The target is the bacterial GTPase Der.

Target sequence: MADVFEFYNLGLGEPYAISSAERTGIGELLDKVIEYFPEIHDNDEEDDETVRIAVVGKPNVGKSSIINKLIGENRVIVSNIAGTTRDAVDTKVRHNGKDYIFVDTAGLRRKNKIKEDLEHYMIVRTVGAVEKADVTVLVIDGAEGITEQDAKIAGIAHERGKGMIIAVNKWDAVEKNDKTQNEYKKKIRNILSFMPYAEIIFISALTGQRLPKLYDTIDAVVANHAMRIQTGVLNEIMTQAVVMQQPPSDKGKQLRLYYITQVSVKPPTFVIFVNDKELMHFSYTRYIENQIRDAFGFAGTPLKFIIRERSEKNAGIK

Starting minibinder sequence: LTIQRLPNVSARQARRIRRLLRRRGFQAALAFSPGPGTFDVRLISLDRDAEEARAIAERVLAE

Co-folded model of the target and the binder:
């Protein structure tokens, strides 16, 4: 009898049904289940946690200029030792006491020497960089505006659950007033309607405008992407959300949400246990997601939800 | 559930707050702040833990 199997039974069994009115008891039990999950649980003293970043975008949006400015302002720690950064294409940078790895940057830097003119080469390199990264920085030409090709590139990162920062470059070349950023953000949100979580920042690689803010934004998105929420807190949010807006009924059967737990990070991934999976409609899942985002923000970070069915017998309800 | 907002926290202080809170099992979420090098920090905790979470964060801010 495996300990993991016993914890699943205990986390879903009779103690849950008996203590469903006692939020603290459930939270403590679920915390024990979480002990078998992520490695981040043991690394709370690390200041040197390394962040992997992919800088992507159409040709000529200024990717190389952004990378060169970010590298040139900081100490470069290039590692080509097997086991850490075996490929010579990655660039390790130390900025304000923290390590960052910009993946697949040697190809971007050599791009100034070799004209990249074929979409399939761009797509292949984009996939490779995104898969290696935790967070994607999509560079958009601010003077041109967002295009469908930008949306295609963004979709690659979205499908892989990566953190997303949209960096509108060449902002120095755009005539500005109070409405300009908001109108630009609205256009981006319309074209990228599938990733409302993406963080938008306006920068200039040419002037250096707001480039230090890009590092701050990366730090925030990475923290959100790796965040683990205590199970007791998650269940408090879900319980209140259910009270505020009751789940839909179908043919006289009421959807019941038994509990929620977080099973992984990068991206934060949650399992919601319910009585009937077919009653859990997409719109109600989004409602629960929005309640979690209202509490935690999760700017720049996709959230994944898995709906799992448990009978009342398996959920400890007799 | 208690959510407490700390505006305009420096990047170093925000990282320290998040680390110290995480060691106690608490959560600190970081949001984009308009100020350079600053974050809006949210302390998220159960109601019974809110005072302790706030005290940890304020101690860092006082340094």
């Amino acid at each position: 009898m495996a300990d993991v199997f016993e914890f699943y039974n205990l986390g879903l069994g009779e103690p849950y049904a008996i203590s469903s009115a006692e939020r603290t008891g459930i939270g403590e039990l679920l915390d024990k289940v979480i002990e078998y999950f992520p490695e981040i649980h043991d690394n709370d003293e690390e200041d040197d946690e390394t962040v992997r970043i992919a800088v992507v975008g159409k040709p000529n949006v200024g990717k190389s200029s952004i990378i060169n400015k970010l590298i040139g302002e900081n100490r470069v720690i290039v590692s080509n030792i097997a086991g850490t950064t075996r490929d010579a294409v990655d660039t390790k940078v130390r900025h304000n006491g923290k390590d960052y790895i910009f993946v697949d940057t040697a190809g971007l830097r050599r791009k100034n020497k070799i004209k990249e003119d074929l979409e399939h080469y761009m797509i292949v390199r984009t996939v490779g960089a995104v898969e290696k990264a935790d967070v994607t920085v999509l560079v958009i030409d601010g003077a041109e505006g967002i295009t469908e090709q930008d949306a295609k590139i963004a979709g690659i990162a979205h499908e892989r659950g990566k953190g997303m920062i949209i960096a509108v470059n060449k902002w120095d070349a755009v005539e500005k007033n109070d409405k300009t950023q908001n109108e630009y953000k609205k256009k981006i949100r319309n074209i990228l309607s599938f990733m409302p979580y993406a963080e938008i920042i306006f920068i200039s690689a040419l002037t250096g405008q707001r480039l230090p803010k890009l590092y701050d934004t990366i730090d925030a998105v990475v923290a959100n992407h790796a965040m683990r929420i205590q199970t007791g807190v998650l269940n408090e949010i879900m319980t209140q959300a259910v009270v505020m807006q009751q789940p839909p009924s179908d043919k006289g059967k009421q959807l019941r949400l038994y509990y929620i737990t977080q099973v992984s990070v990068k991206p934060p991934t949650f399992v919601i246990f319910v009585n009937d999976k077919e009653l859990m409609h997409f719109s109600y899942t989004r409602y629960i997601e929005n309640q979690i985002r209202d509490a935690f923000g999760f700017a720049g970070t996709p959230l994944k939800f898995i709906i799992r069915e448990r009978s009342e017998k398996n959920a400890g309800i007799k | 559930l208690t959510i407490q907002r700390l505006p305009n926290v420096s990047a170093r202080q925000a990282r320290r707050i998040r680390r110290l809170l995480r060691r106690r099992g608490f959560q600190a979420a970081l949001a984009f702040s308009p100020g350079p090098g600053t974050f809006d920090v949210r302390l998220i905790s159960l109601d019974r833990d809110a005072e302790e979470a706030r005290a940890i964060a304020e101690r860092v801010l006082a340094e």

All structures and changes in binding described here come from computation, not from experiment.

The first design mutates binder leucine 46 to glutamate, which is predicted to be damaging. Leu46 lies in a loop and rests against the target's Val233, whereas with glutamate the binder cannot be placed reliably on the target. A likely reason is that a charged carboxylate, which prefers water, is a poor partner for a nonpolar valine. The starting sequence remains the parent sequence, the one on which further designs are built and against which they are judged.

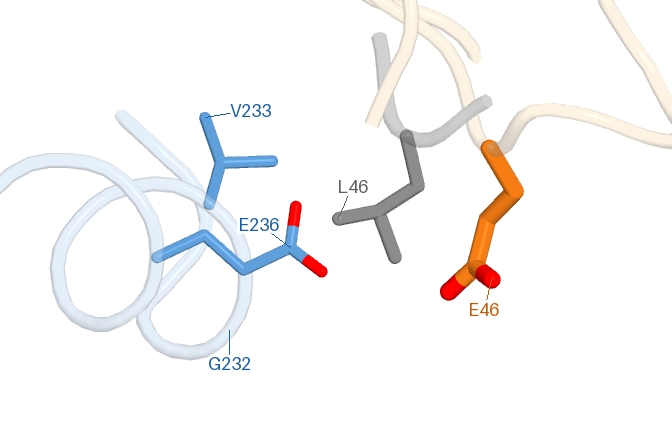
Leucine 46 to glutamate beside target Gly232, Val233 and Glu236, with the old side chain in gray, the new one in orange and target residues in blue. The close-ups each come from a single predicted structure, whose polar contacts are dashed; the description keeps to bonds found in a majority of the models.

Changing binder glutamate 63 to glutamine is predicted to be tolerated. This residue ends the chain and has no lasting contact with the target in either form, which probably explains why its charge matters little. The parent sequence keeps Glu63.

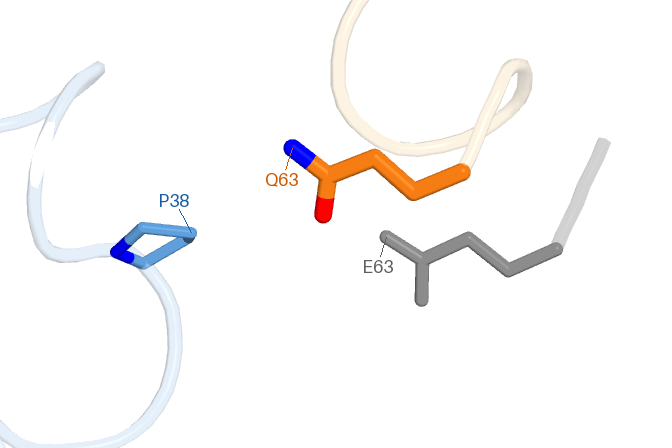
Glutamate 63 to glutamine, shown with target Pro38.

The mutation of binder isoleucine 44 to valine is predicted to be advantageous. From the third strand, both side chains pack against target Ala295 and Phe296, and in the new design binder Leu46 also reaches target Glu236. Valine retains the branched, nonpolar shape that suits a strand but is one carbon smaller, so it may let this region settle more comfortably. Val44 enters the parent sequence.

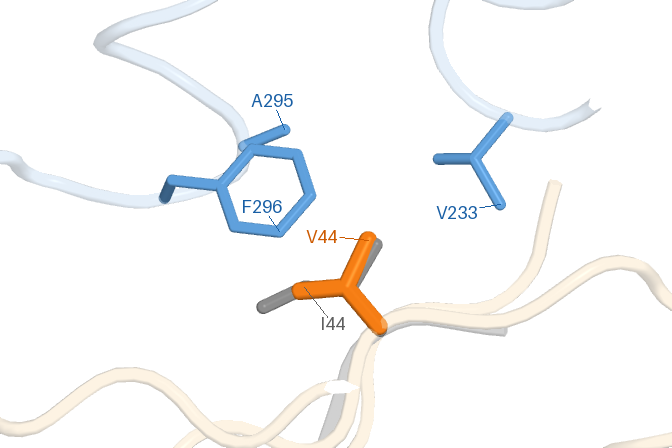
Isoleucine 44 to valine, with target Val233, Ala295 and Phe296.

The next design combines two binder mutations, arginine 42 to tyrosine and leucine 46 to asparagine, and is predicted to be severely damaging. In the parent sequence, Arg42 on the third strand donates a hydrogen bond to the backbone of target Asp294, while Leu46 lies against target Val233 and Glu236. The variant yields no trustworthy bound structure. Tyrosine may be unable to reproduce arginine's bond, and asparagine offers less nonpolar surface than leucine, but their effects cannot be separated. Neither is kept.

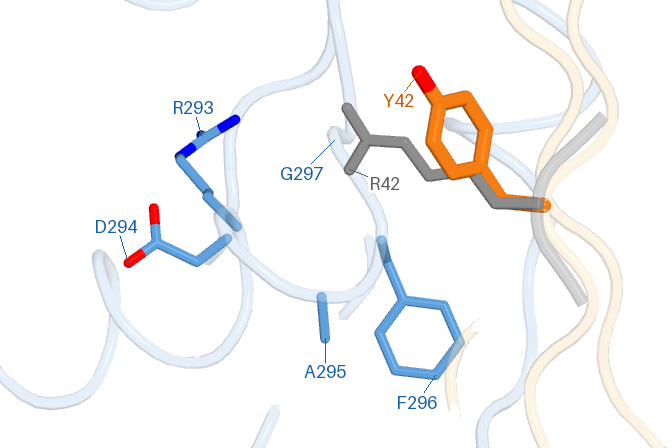
Arginine 42 to tyrosine, with the variant laid onto the earlier design's pose beside target residues Arg293 to Gly297.

Mutating binder glycine 35 to proline together with arginine 42 to phenylalanine is also predicted to be highly damaging. Gly35 sits in a loop without a stable target contact in the parent sequence, and the variant's position on the target is uncertain. The phenylalanine side chain cannot donate the hydrogen bond that Arg42 makes to target Asp294, and proline may distort the loop by restricting its backbone. Either could be responsible, and the parent sequence stands.

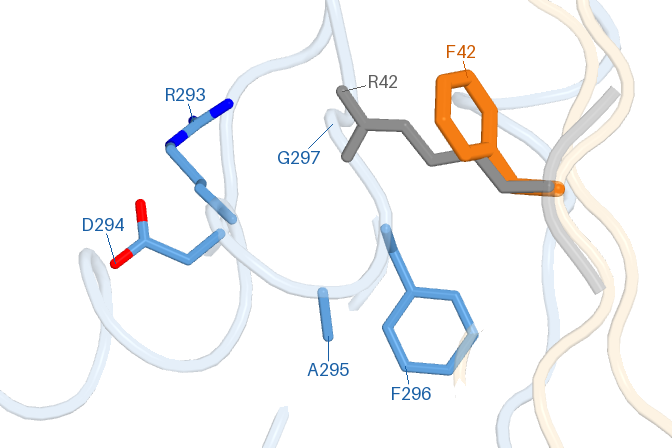
Arginine 42 to phenylalanine, with the variant superimposed on the earlier design's pose near target Asp294, Ala295 and Phe296.

Replacing binder phenylalanine 39 with tyrosine is predicted to be neutral. Either ring, projecting from the third strand, lies against target Asp216 and Ala220. Tyrosine adds a hydrogen bond to the Asp216 backbone, while binder Phe32 loses its contact with target Glu199. A new hydrogen bond need not help, since its partners must give up bonds to water. Phe39 is retained.

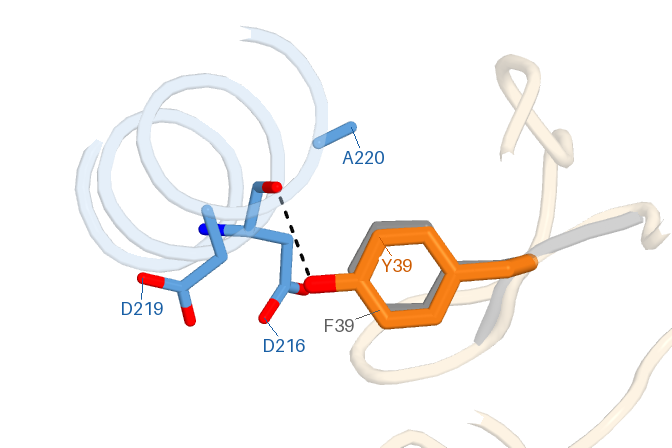
Phenylalanine 39 to tyrosine, with target Asp216, Asp219 and Ala220.

For binder phenylalanine 26 to leucine, the predicted effect is advantageous. Phe26, a loop residue, has no consistent target partner, and leucine only grazes target Gln230. More happens elsewhere: binder Gln27 moves its hydrogen bond from the backbone of target Arg228 to that of Gln230, binder Arg18 bonds to the backbone of target Ala223, and binder Leu46 gains contact with target Gly232. The benefit may therefore be indirect, with the smaller side chain letting other residues adjust. Leu26 is carried forward.

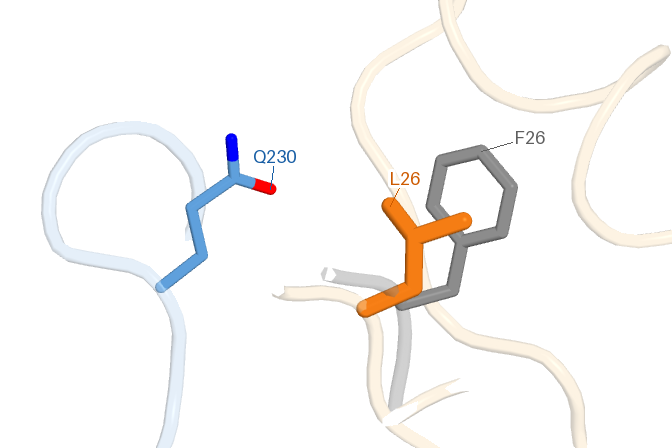
Phenylalanine 26 to leucine, beside target Gln230.

A design that changes binder phenylalanine 32 to valine and serine 33 to glycine is predicted to be advantageous. On the second strand, Phe32 meets target Glu199, Thr217 and Ala220, whereas Val32 sits against Lys213, Asp216 and Thr217. In the adjoining loop, the backbone hydrogen bond from Ser33 to target Lys213 gives way to a glancing contact, and elsewhere binder Phe39 gains target Asp219 as a partner. A compact side chain followed by a flexible glycine may fit this target helix better, although neither mutation can be credited alone. Both join the parent sequence.

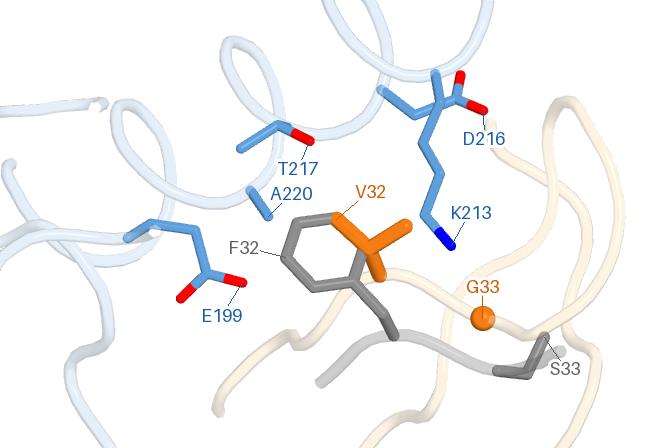
Phenylalanine 32 to valine and serine 33 to glycine, with target Glu199, Lys213, Asp216, Thr217 and Ala220.

Taken together, binder alanine 11 to aspartate and valine 32 to proline are predicted to be tolerated. Ala11, in the first helix, makes no persistent target contact. Aspartate there forms a salt bridge with target Lys98 but also approaches the negatively charged target Asp219, so attraction and repulsion may cancel. Pro32 keeps contact with target Thr217 and exchanges Lys213 and Asp216 for Ala220. Binder Gln27 and Arg42 gain packing against target Met227 and Phe296, respectively. With no net advantage, the pair is not adopted.

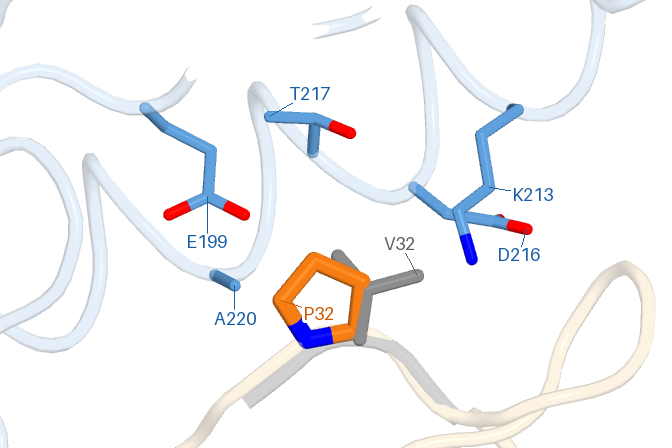
Valine 32 to proline in the paired design, with target Glu199, Lys213, Asp216, Thr217 and Ala220.

The mutation of binder arginine 15 to glutamate is predicted to be neutral. Arg15, in the first helix, forms a salt bridge with target Asp48, whereas glutamate finds no regular partner. Binder Gln27 meanwhile gains contact with target Met227. The salt bridge appears dispensable, as ion pairs exposed to water often are. The parent sequence is unchanged.

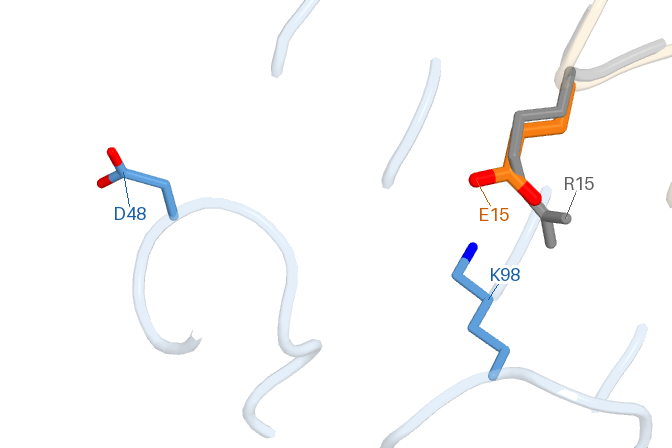
Arginine 15 to glutamate, with target Asp48 and Lys98.

Exchanging binder serine 45 for methionine is predicted to be tolerated. At this third-strand position, both residues merely brush target Val233, so the longer, nonpolar side chain seems to find little to bury itself against. Binder Arg42 gains packing against target Phe296, with no evident benefit. Ser45 stays.

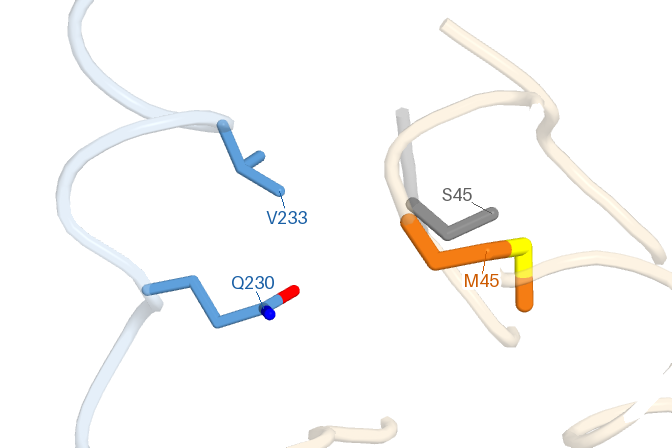
Serine 45 to methionine, near target Gln230 and Val233.

When binder alanine 31 is mutated to leucine, the predicted effect is neutral. Ala31, on the second strand, lies just within reach of target Ala220, and leucine makes no sustained contact. Its added bulk apparently falls outside the interface, and the mutation is not kept.

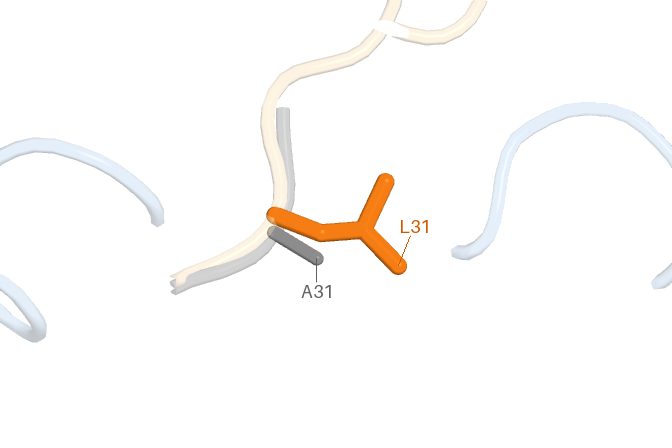
Alanine 31 to leucine, with no target residue close enough to be drawn.

On its own, binder valine 32 to proline is predicted to be tolerated. As in the paired design, packing shifts from target Lys213, Asp216 and Thr217 to Thr217 and Ala220. This suggests that the target helix accepts either compact, nonpolar residue. The parent sequence retains Val32.

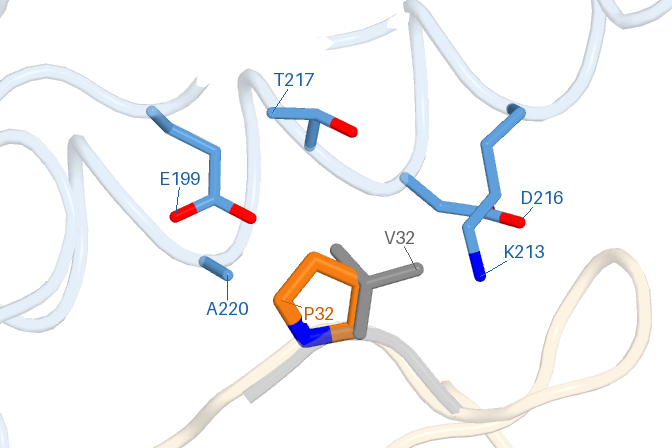
Valine 32 to proline alone, with target Glu199, Lys213, Asp216, Thr217 and Ala220.

Binder phenylalanine 39 to tyrosine, now made in a parent sequence containing Leu26, Val32 and Gly33, is again predicted to be neutral. Tyrosine preserves the packing against target Asp216 and Ala220 and bonds to the Asp216 backbone, but gives up contact with Asp219. The shared aromatic ring seems sufficient in both backgrounds, and Phe39 remains.

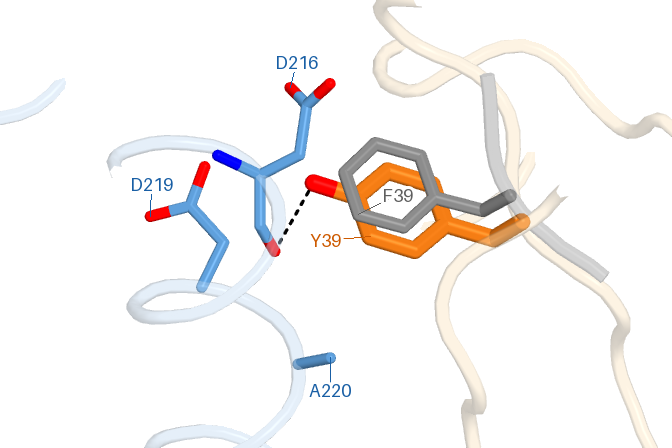
Phenylalanine 39 to tyrosine in this parent sequence, beside target Asp216, Asp219 and Ala220.

Changing binder arginine 24 to asparagine is predicted to be tolerated. Neither residue engages the target steadily from this position in the first helix, so the positive charge probably contributes little. Binder Gln27 gains packing against target Gln230, but the mutation is not carried forward.

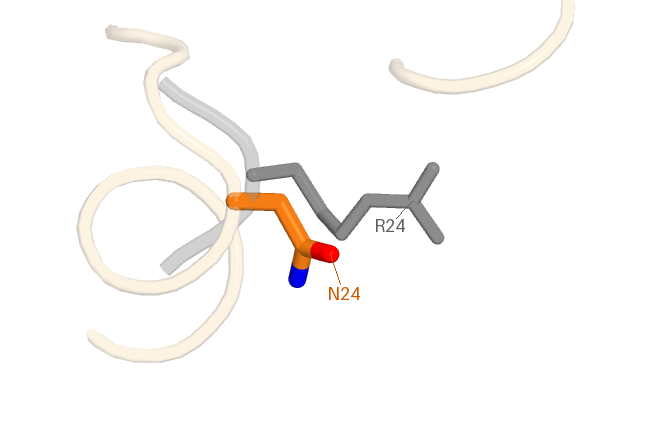
Arginine 24 to asparagine, with no target residue near enough to show.

A neutral outcome is predicted for binder arginine 22 to glutamate. Arg22, also in the first helix, only skims target Asn43 and Asp44, and glutamate holds no stable contact. The position is probably too peripheral for the charge reversal to matter, and Arg22 is kept.

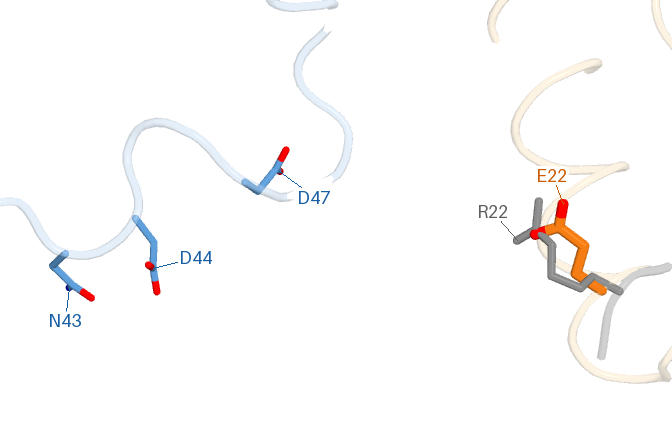
Arginine 22 to glutamate, with target Asn43, Asp44 and Asp47.

The best design overall carries phenylalanine 26 to leucine, phenylalanine 32 to valine, serine 33 to glycine and isoleucine 44 to valine. It is predicted to bind far better than the starting sequence, and its interface is modelled with confidence.

Final sequence: LTIQRLPNVSARQARRIRRLLRRRGLQAALAVGPGPGTFDVRLVSLDRDAEEARAIAERVLAE

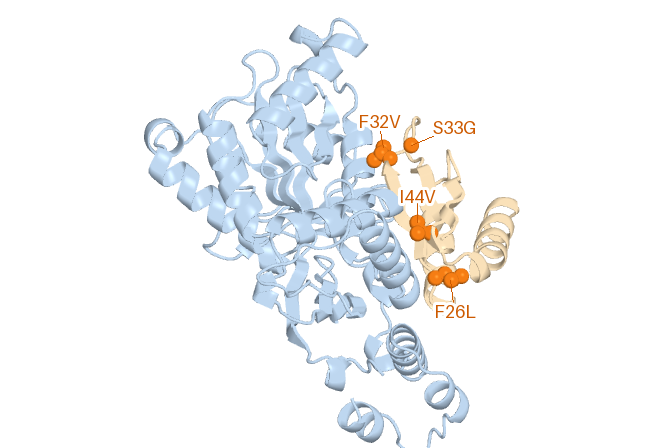
The whole final complex, with the target in pale blue, the binder in pale orange and the side chains that differ from the start as orange spheres.

Against Der, the predictions favor a binder that covers two neighboring surfaces with mostly nonpolar side chains. On one, binder Leu1 and Leu46 meet the target helix around Val233, while binder Ile3, Ala29 and Val44 cover the patch formed by target Ala295 and Phe296. Valine is preferred to isoleucine at position 44, and leucine to glutamate at 46. On the other, the target helix running from Lys213 to Asn224 receives binder Leu30, Val32 and Phe39. Here the favored arrangement is a compact valine or proline at 32 followed by glycine at 33, with either phenylalanine or tyrosine at 39.

Binder Arg18, Gln27 and Arg42 supplement this packing with hydrogen bonds to the target backbone, and leucine is favored over phenylalanine at binder position 26. Arginines in the binder's first helix pair with target Asp44, Asp47 and Asp48, although charge reversal is tolerated at positions 15 and 22. Larger side chains at binder positions 31 and 45 bring no predicted gain. The changes to avoid are a negative charge at binder position 46 and, more tentatively because they appear only in pairs, an aromatic residue at 42, asparagine at 46 and proline at 35.